# Fitting a nanobody to a surface of loops, rings and arginines

Exposed phenylalanines need nonpolar cover, while arginines and bare stretches of backbone need polar partners. This site on a UPF0506 domain-containing protein from *Paragonimus* mixes all three, mostly across loops and short strands, so a binder has to meet different chemical demands in a small space.

Target sequence: MMTGCVIFWSVLLLLTVKEARADDCKEVGEICDGTVFNRCCGELRCQRTFTSRGTCRQCIANGYLCGTDSHCCSKNCYFFQCRS

Starting nanobody: EVQLLESGGGLVQPGGSLRLSCAASGRTFGLGLMGWFRQAPGKGREFVATIIWIMGITYYGDSVKGRFTISRDNSKNTAYLQMNSLRAEDTAVYYCAAYDKSDADTPGGVLYNYWGQGTQVTVSS

Folding the sequences together gives this model.
Amino acid sequence: MMTGCVIFWSVLLLLTVKEARADDCKEVGEICDGTVFNRCCGELRCQRTFTSRGTCRQCIANGYLCGTDSHCCSKNCYFFQCRS
Amino acid sequence: EVQLLESGGGLVQPGGSLRLSCAASGRTFGLGLMGWFRQAPGKGREFVATIIWIMGITYYGDSVKGRFTISRDNSKNTAYLQMNSLRAEDTAVYYCAAYDKSDADTPGGVLYNYWGQGTQVTVSS
């Protein structure tokens, strides 16, 4: 966003961070809940059930909640659950 | 695009009941999930309840199970949250949320990709 990210690591981060500070994403293994408020970074997926929070993963294991086939490690999302 | 509009919030005494409504409009043919989350002052957002739209299957957070019931009226594209036996700890802004299966992008692992503006529920004597 703004320049400024200045220069040096600390200050540059401040200037790029307005959106990141407000919407910091979660890295692999960090807690997520499948909402925009605790979203995973990039292409990571939130491996969770409907009723519990989960952790960000590269893909979602069988038995966990999904929205589409590409979310699952198996590439098969059936009735909002990954399966083989 | 799906737009969500909540209604039915308000002030109620402990032990009382309220019914929240969430009307979905716009392009709703891909609607897959609707649900409710809440955020109390100073706390993170908490899952409350959800319904798988076509199947009618429901899930509830532990703190509300047995007291809250989610339902739907498919002809009006509206979900309802019946809240009974309300307690002070149920005080929060309640957000309706939805997932539309026709959306190609759900970045960051977001499943609930549409959100209402929230409606305040206050349980106080």

Nothing was measured in a lab: all structures and outcomes were computed. Numbering is sequential along each chain, with no antibody scheme, and residues belong to the binder unless marked as the target's.

In the starting model, the binding loops CDR1 and CDR2 gathered around target F50, F79 and F80. CDR3 hydrogen-bonded to the target's backbone, and framework residues added packing. A script made each mutant from the best design so far, called the reference, and substitutions were carried forward only when the mutant beat it.

## G32A and M55N

G32 in CDR1 grazed target F80, and M55 in CDR2 rested against target F79. Introduced together, these substitutions improved predicted binding, and the mutant became the reference.

A32 now packed against target F80, while N55 only brushed target F79. The added methyl may have filled a gap beside the ring, although some packing was lost elsewhere and neither substitution was tested alone.

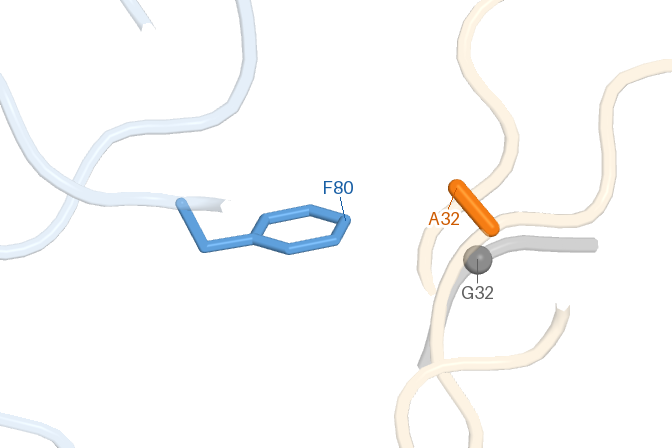
G32A beside target F80, with the old side chain in gray, the new one in orange and the target in blue. In every panel, a dashed line is a polar contact in that particular model; the text counts only contacts that most of the models share.

## Y99W, K101L and V110D

In CDR3, Y99 hydrogen-bonded to the backbone of target G67 and touched target F80. K101 skimmed target G67, and V110 lay against target G34, T35 and V36. The predicted effect on binding was positive, and all three substitutions were kept.

W99 spread across target L65, C66 and G67, and L101 settled against target G67. D110 changed partners, forming a salt bridge with target R45 and hydrogen bonds with target C46 and R48. The backbones of D105 and T106 also engaged target R45. Charge pairing and a broader ring plausibly both helped.

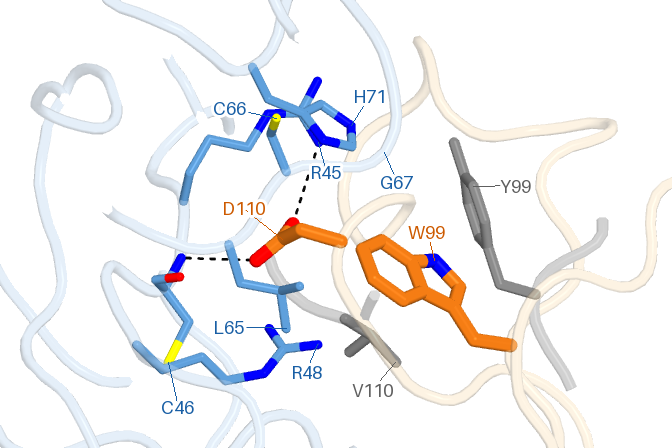
Y99W and V110D with target R45, C46, R48, L65, C66 and G67.

## A104H, G109E and Y112L

A104 touched target T68 and hydrogen-bonded through its backbone to target H71. G109 grazed target R45 and H71, and Y112 paired backbones with target G34. I'd call this mutant a heavy loser for predicted binding.

The model could not place it reliably. Larger side chains at 104 and 109 may have crowded the loop.

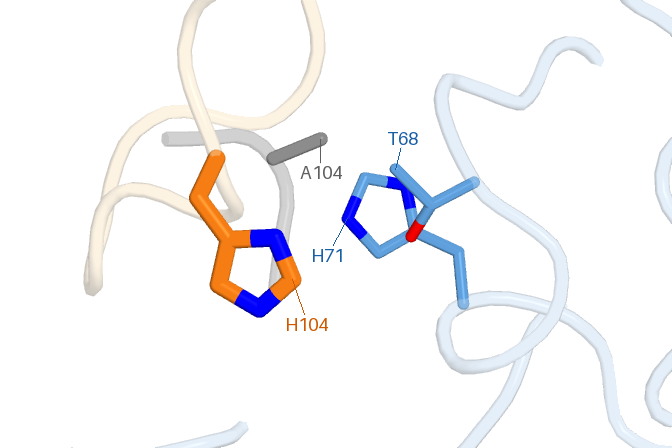
A104H with target T68 and H71.

## A32R, L33F and Y112F

A32 touched target F80, L33 touched target F50 and F80, and Y112 bonded to target G34. In the prediction, these substitutions rendered the binder far less sticky.

R32 and F33 kept the same partners, but F112 lost the backbone hydrogen bond. Removing the tyrosine hydroxyl may have shifted CDR3 indirectly, or the extra bulk in CDR1 may have fitted poorly.

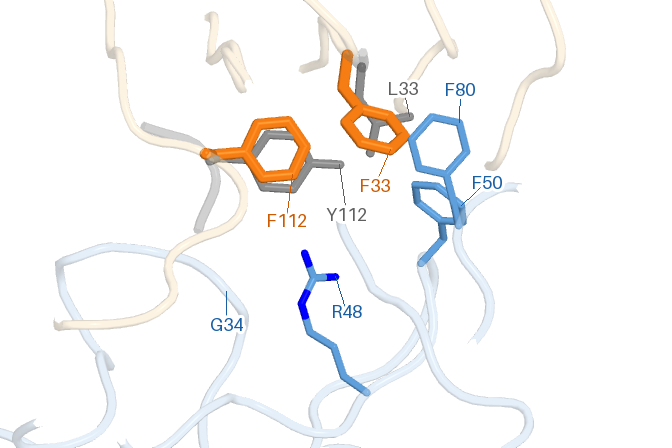
L33F and Y112F with target G34, R48, F50 and F80.

## G30S, I52L and I57S

I52 sat against target F50 and F80, while G30 and I57 had no lasting contact. Given these substitutions, the model expected improved binding, and the mutant became the reference.

L52 touched the same rings and neither serine engaged the target, so the contacts don't explain the gain. Leucine's different branching may have fitted better.

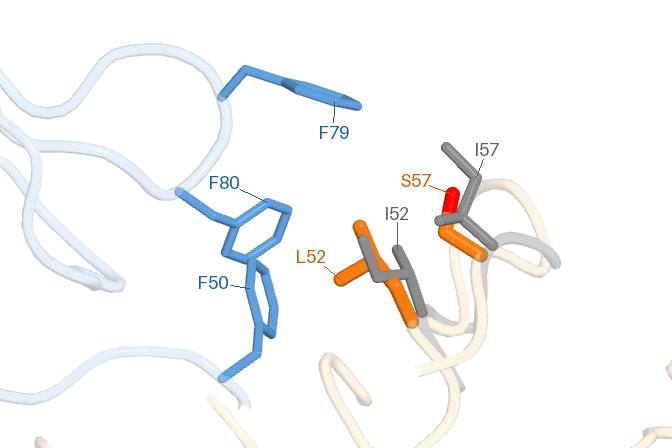
I52L and I57S with target F50, F79 and F80.

## I54L and G109A

I54 lightly touched target F79 and F80, as G109 did target R45 and H71. Predicted binding by this mutant trailed far behind that of the reference.

No dependable complex emerged. Glycine allows backbone angles that other residues resist, which could explain why both mutants replacing G109 suffered, though each carried other changes.

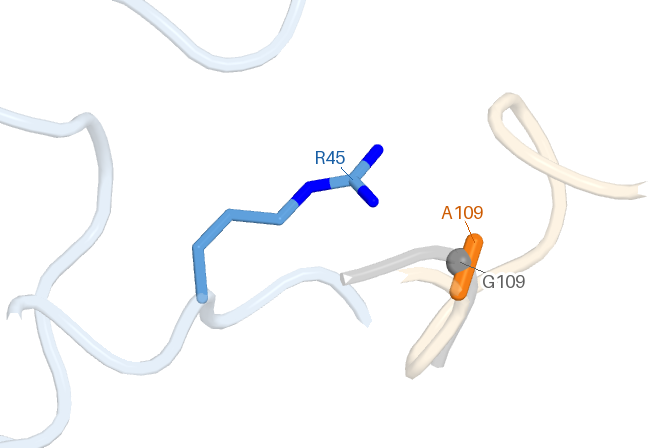
G109A with target R45.

## L52F and Y59G

L52 contacted target F50 and F80, and Y59 lay against target F50 and T51. In this binder, the pair severely impaired predicted binding.

F52 additionally reached target L65, but G59 kept only faint contact, and D110 lost its bond to target R48. The new ring probably could not make up for the missing tyrosine.

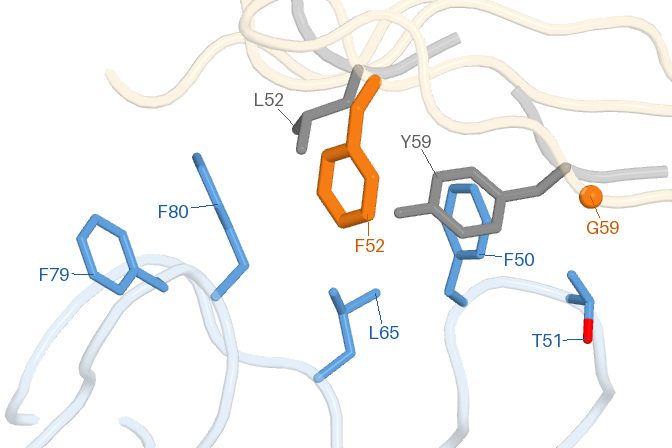
L52F and Y59G with target F50, T51, L65, F79 and F80.

## S102R and T106G

S102 had no stable partner, and the backbone of T106 hydrogen-bonded to target R45. The computed effect on binding was positive, and both substitutions joined the reference.

G106 kept that bond, which needs no side chain, and R102 found no partner. Framework F37 and F47 gained contact with target S52, while Y59 left target T51. A more flexible loop may have let the binder settle differently.

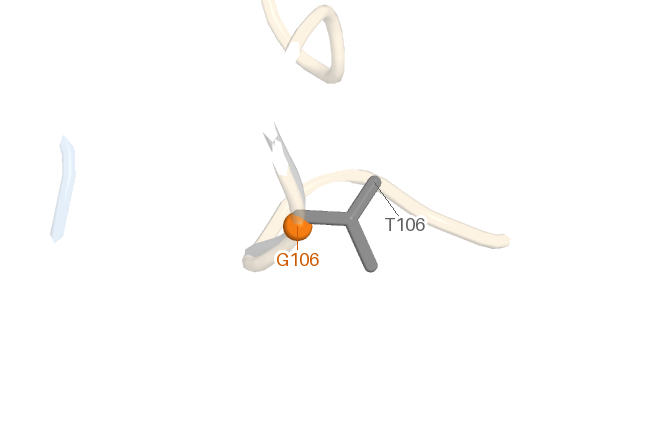
T106G, with no target residue close enough to be drawn.

## L52N, D110N and L111I

L52 touched target F50 and F80, D110 paired with target R45, and L111 covered target G34, T35 and V36. On the prediction, I'd call this combination a loser by a wide margin.

Its placement was uncertain. Asparagine is a polar neighbor for phenyl rings and cannot form a salt bridge, so two patches may have weakened at once.

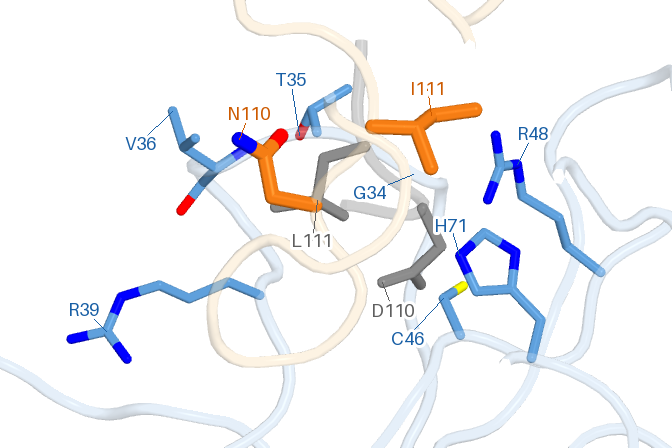
D110N and L111I, laid onto the earlier design's pose, with target G34, T35, V36, C46 and R48.

## L52I, S57I and D100S

Of the old residues, only L52 had steady partners, target F50 and F80. These substitutions left the modelled binder much less sticky.

I52 kept both partners and the others gained none, so contacts offer no explanation. Restoring the two isoleucines may have undone an earlier gain, or D100 may have supported the shape of CDR3.

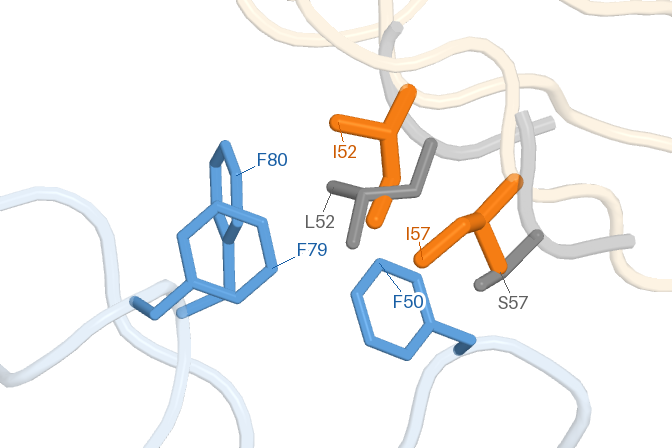
L52I and S57I with target F50, F79 and F80.

## T50S, L101D and D110N

T50 brushed target F50, L101 leaned on target G67, and D110 paired with target R45. The model expected sharply diminished binding from this mutant.

It found no convincing arrangement. As in the earlier D110N mutant, the lost charge was a suspect, and D101 also put a carboxylate where leucine had packed.

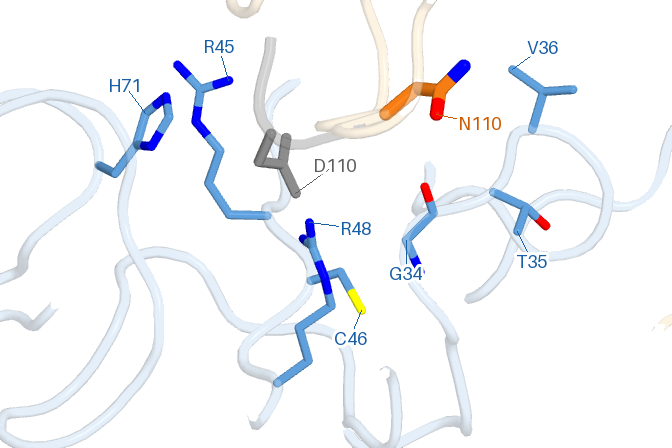
D110N, laid onto the earlier design's pose, with target R45, C46, R48 and nearby residues.

## G109R, D110Q and Y112P

G109 skimmed target R45 and H71, D110 held the salt bridge, and Y112 paired backbones with target G34. Computed binding fell far short of the reference's.

The geometry was unresolved, but each change had a plausible cost. Arginine brings positive charge near target R45, glutamine is neutral, and proline restricts the backbone and removes its NH.

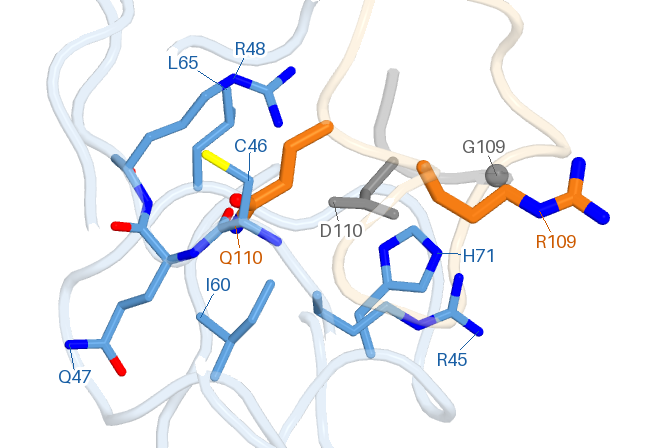
D110Q and G109R, laid onto the earlier design's pose, with target R45, C46, R48 and H71.

## L52K, P107L and L111F

L52 met target F50 and F80, P107 grazed target G42, E43 and R45, and L111 covered target G34 through V36. Once introduced, these substitutions greatly impaired predicted binding.

K52 kept its neighbors and F111 added target R39, but A104 lost target T68 and H71, and D105 lost target R45. A rearranged CDR3, or a charge beside the rings, likely outweighed the added packing.

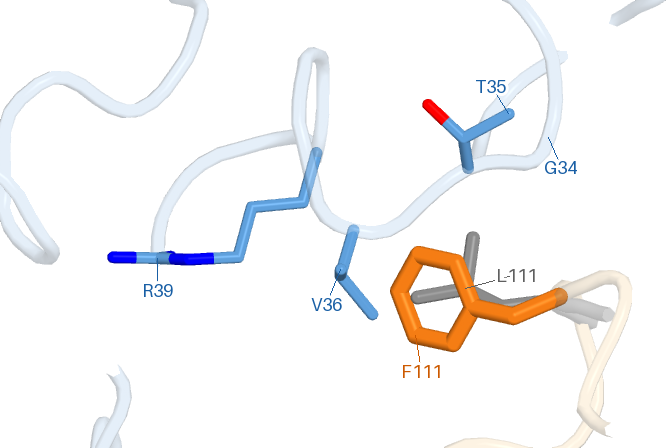
L111F with target G34, T35, V36 and R39.

## Y59R, P107R and L111V

Y59 rested on target F50, P107 lay near target G42, E43 and R45, and L111 spanned target G34 through V36. The predicted effect on binding was strongly negative.

No trustworthy pose resulted. Extra arginines may suit an arginine-bearing site poorly, and valine has less reach than leucine.

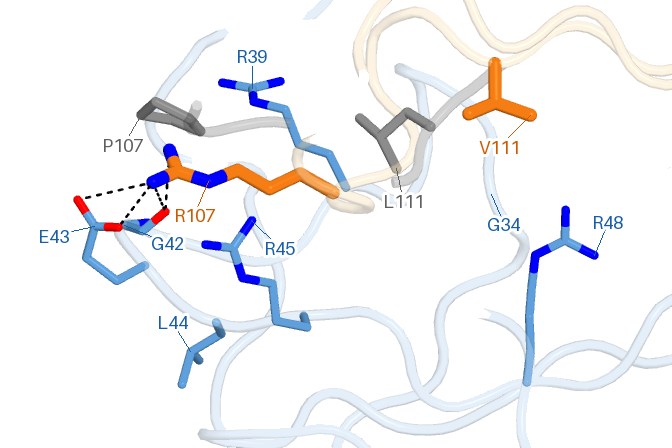
L111V and P107R with target G34, R39, G42, E43, R45 and R48.

## T50L and Y112F

T50 just reached target F50, and Y112 bonded to the backbone of target G34. I'd call this pair a major loser for modelled binding.

The binder could not be positioned with confidence. Both Y112F mutants fared badly, hinting that the hydroxyl matters, but crowding by L50 could also account for this result.

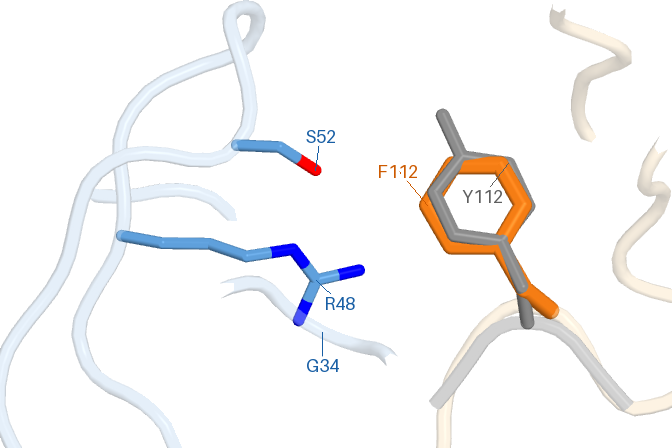
Y112F, laid onto the earlier design's pose, with target G34, R48 and S52.

## L52I, N55M and W99A

L52 touched target F50 and F80, N55 by now packed against target F79, and W99 covered target L65 through G67. The substitutions made the binder far less sticky in the prediction.

Its contacts could not be assigned. Losing the broad indole ring seems the likeliest cause, although L52I had also appeared in another poor mutant.

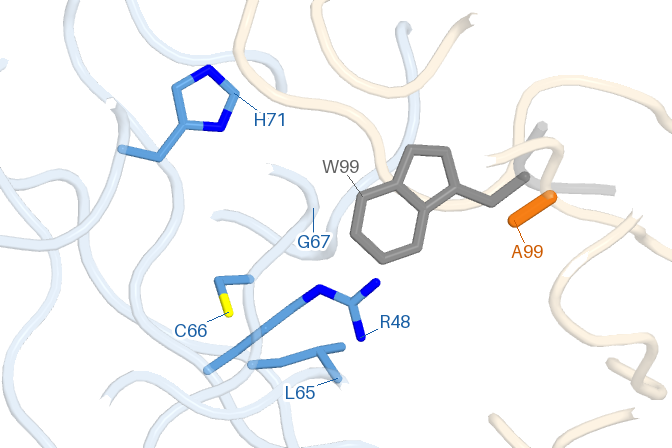
W99A with target R48, L65, C66, G67 and H71.

## A104S and D110V

A104 contacted target T68 and H71, while D110 engaged target R45, C46 and R48. Given this pair, the model expected greatly diminished binding.

S104 hydrogen-bonded to target G67, V110 returned to target T35 and V36, and D105 lost its bonds to target R45 and S70. The new contacts apparently could not replace the polar network around the aspartates.

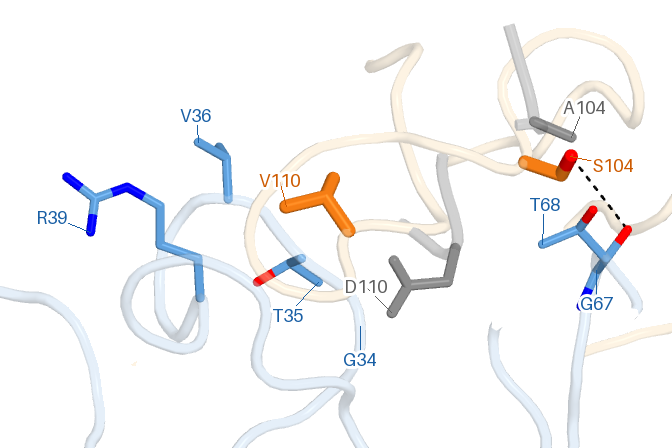
D110V and A104S, with the old binder laid onto the new pose, near target T35, V36, G67 and T68.

## W99A, D110V and L111I

W99 lay across target L65 through G67, D110 paired with target R45, and L111 covered target G34 through V36. This mutant's predicted binding lagged far behind the reference's.

The pose shifted. A99 made no lasting contact, V110 took over target T35 and V36, and I111 touched and hydrogen-bonded to target G34. This resembled the starting arrangement, suggesting that position 110 helps set how CDR3 lines up.

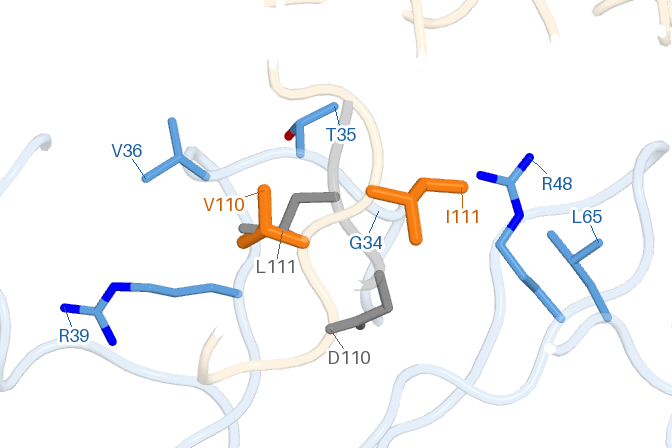
D110V and L111I, with the old binder laid onto the new pose, near target G34, T35 and V36.

## G106L, D110I and Y112L

G106 and D110 both engaged target R45, and Y112 bonded to target G34. Placed in this binder, the substitutions badly impaired predicted binding.

The model settled on no reliable complex. Nonpolar replacements removed the charge at 110 and may have distorted the hydrogen-bonding backbone on either side.

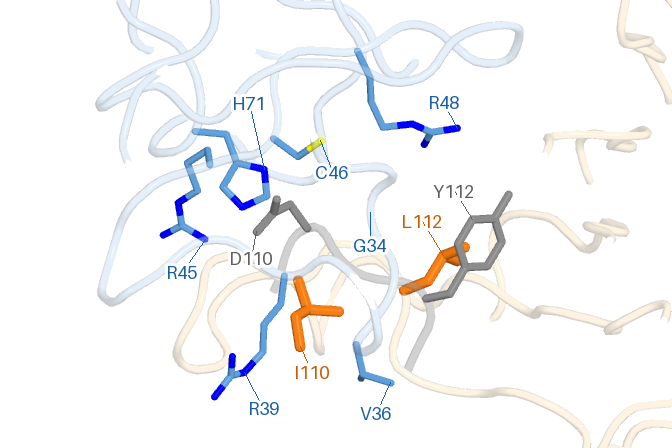
D110I and Y112L with target G34, V36, R45, C46 and R48.

## What this target wants

The best design was the reference left by S102R and T106G, which also carried G30S, G32A, I52L, M55N, I57S, Y99W, K101L and V110D. Its predicted binding was far better than the starting nanobody's, and its interface was modelled with confidence.

Final sequence: EVQLLESGGGLVQPGGSLRLSCAASGRTFSLALMGWFRQAPGKGREFVATILWINGSTYYGDSVKGRFTISRDNSKNTAYLQMNSLRAEDTAVYYCAAWDLRDADGPGGDLYNYWGQGTQVTVSS

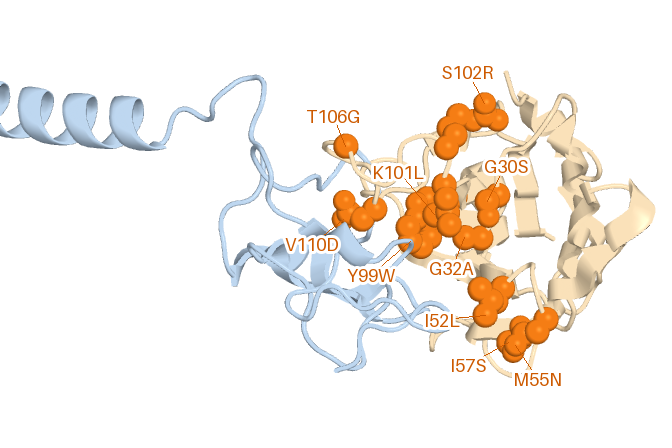
The final complex, with the target in pale blue, the binder in pale orange and side chains that differ from the start as orange spheres.

Because substitutions always came in groups, preferences at single positions are inferences. The most consistent is aspartate at 110, facing target R45: every mutant that replaced it was predicted to bind far worse. Around it, the predictions favor glycine at 106 and 109, alanine at 104, leucine at 111 and tyrosine at 112, in a loop that makes many of its hydrogen bonds through the backbone.

For packing, they favor a broad tryptophan at 99 and leucine at 101 over the target's L65 to G67 stretch. Around target F50 and F80, they favor small A32, aliphatic L33 and L52, and aromatic Y59. I54 and N55 meet target F79, and framework F37, R45, F47 and W115 extend the interface.

The predictions argue against neutralizing 110, shrinking 99 or 59, putting polar or charged side chains at 52, and adding bulk to CDR3 between 104 and 109. Even conservative changes at 111 and 112 appeared only in mutants expected to bind much worse.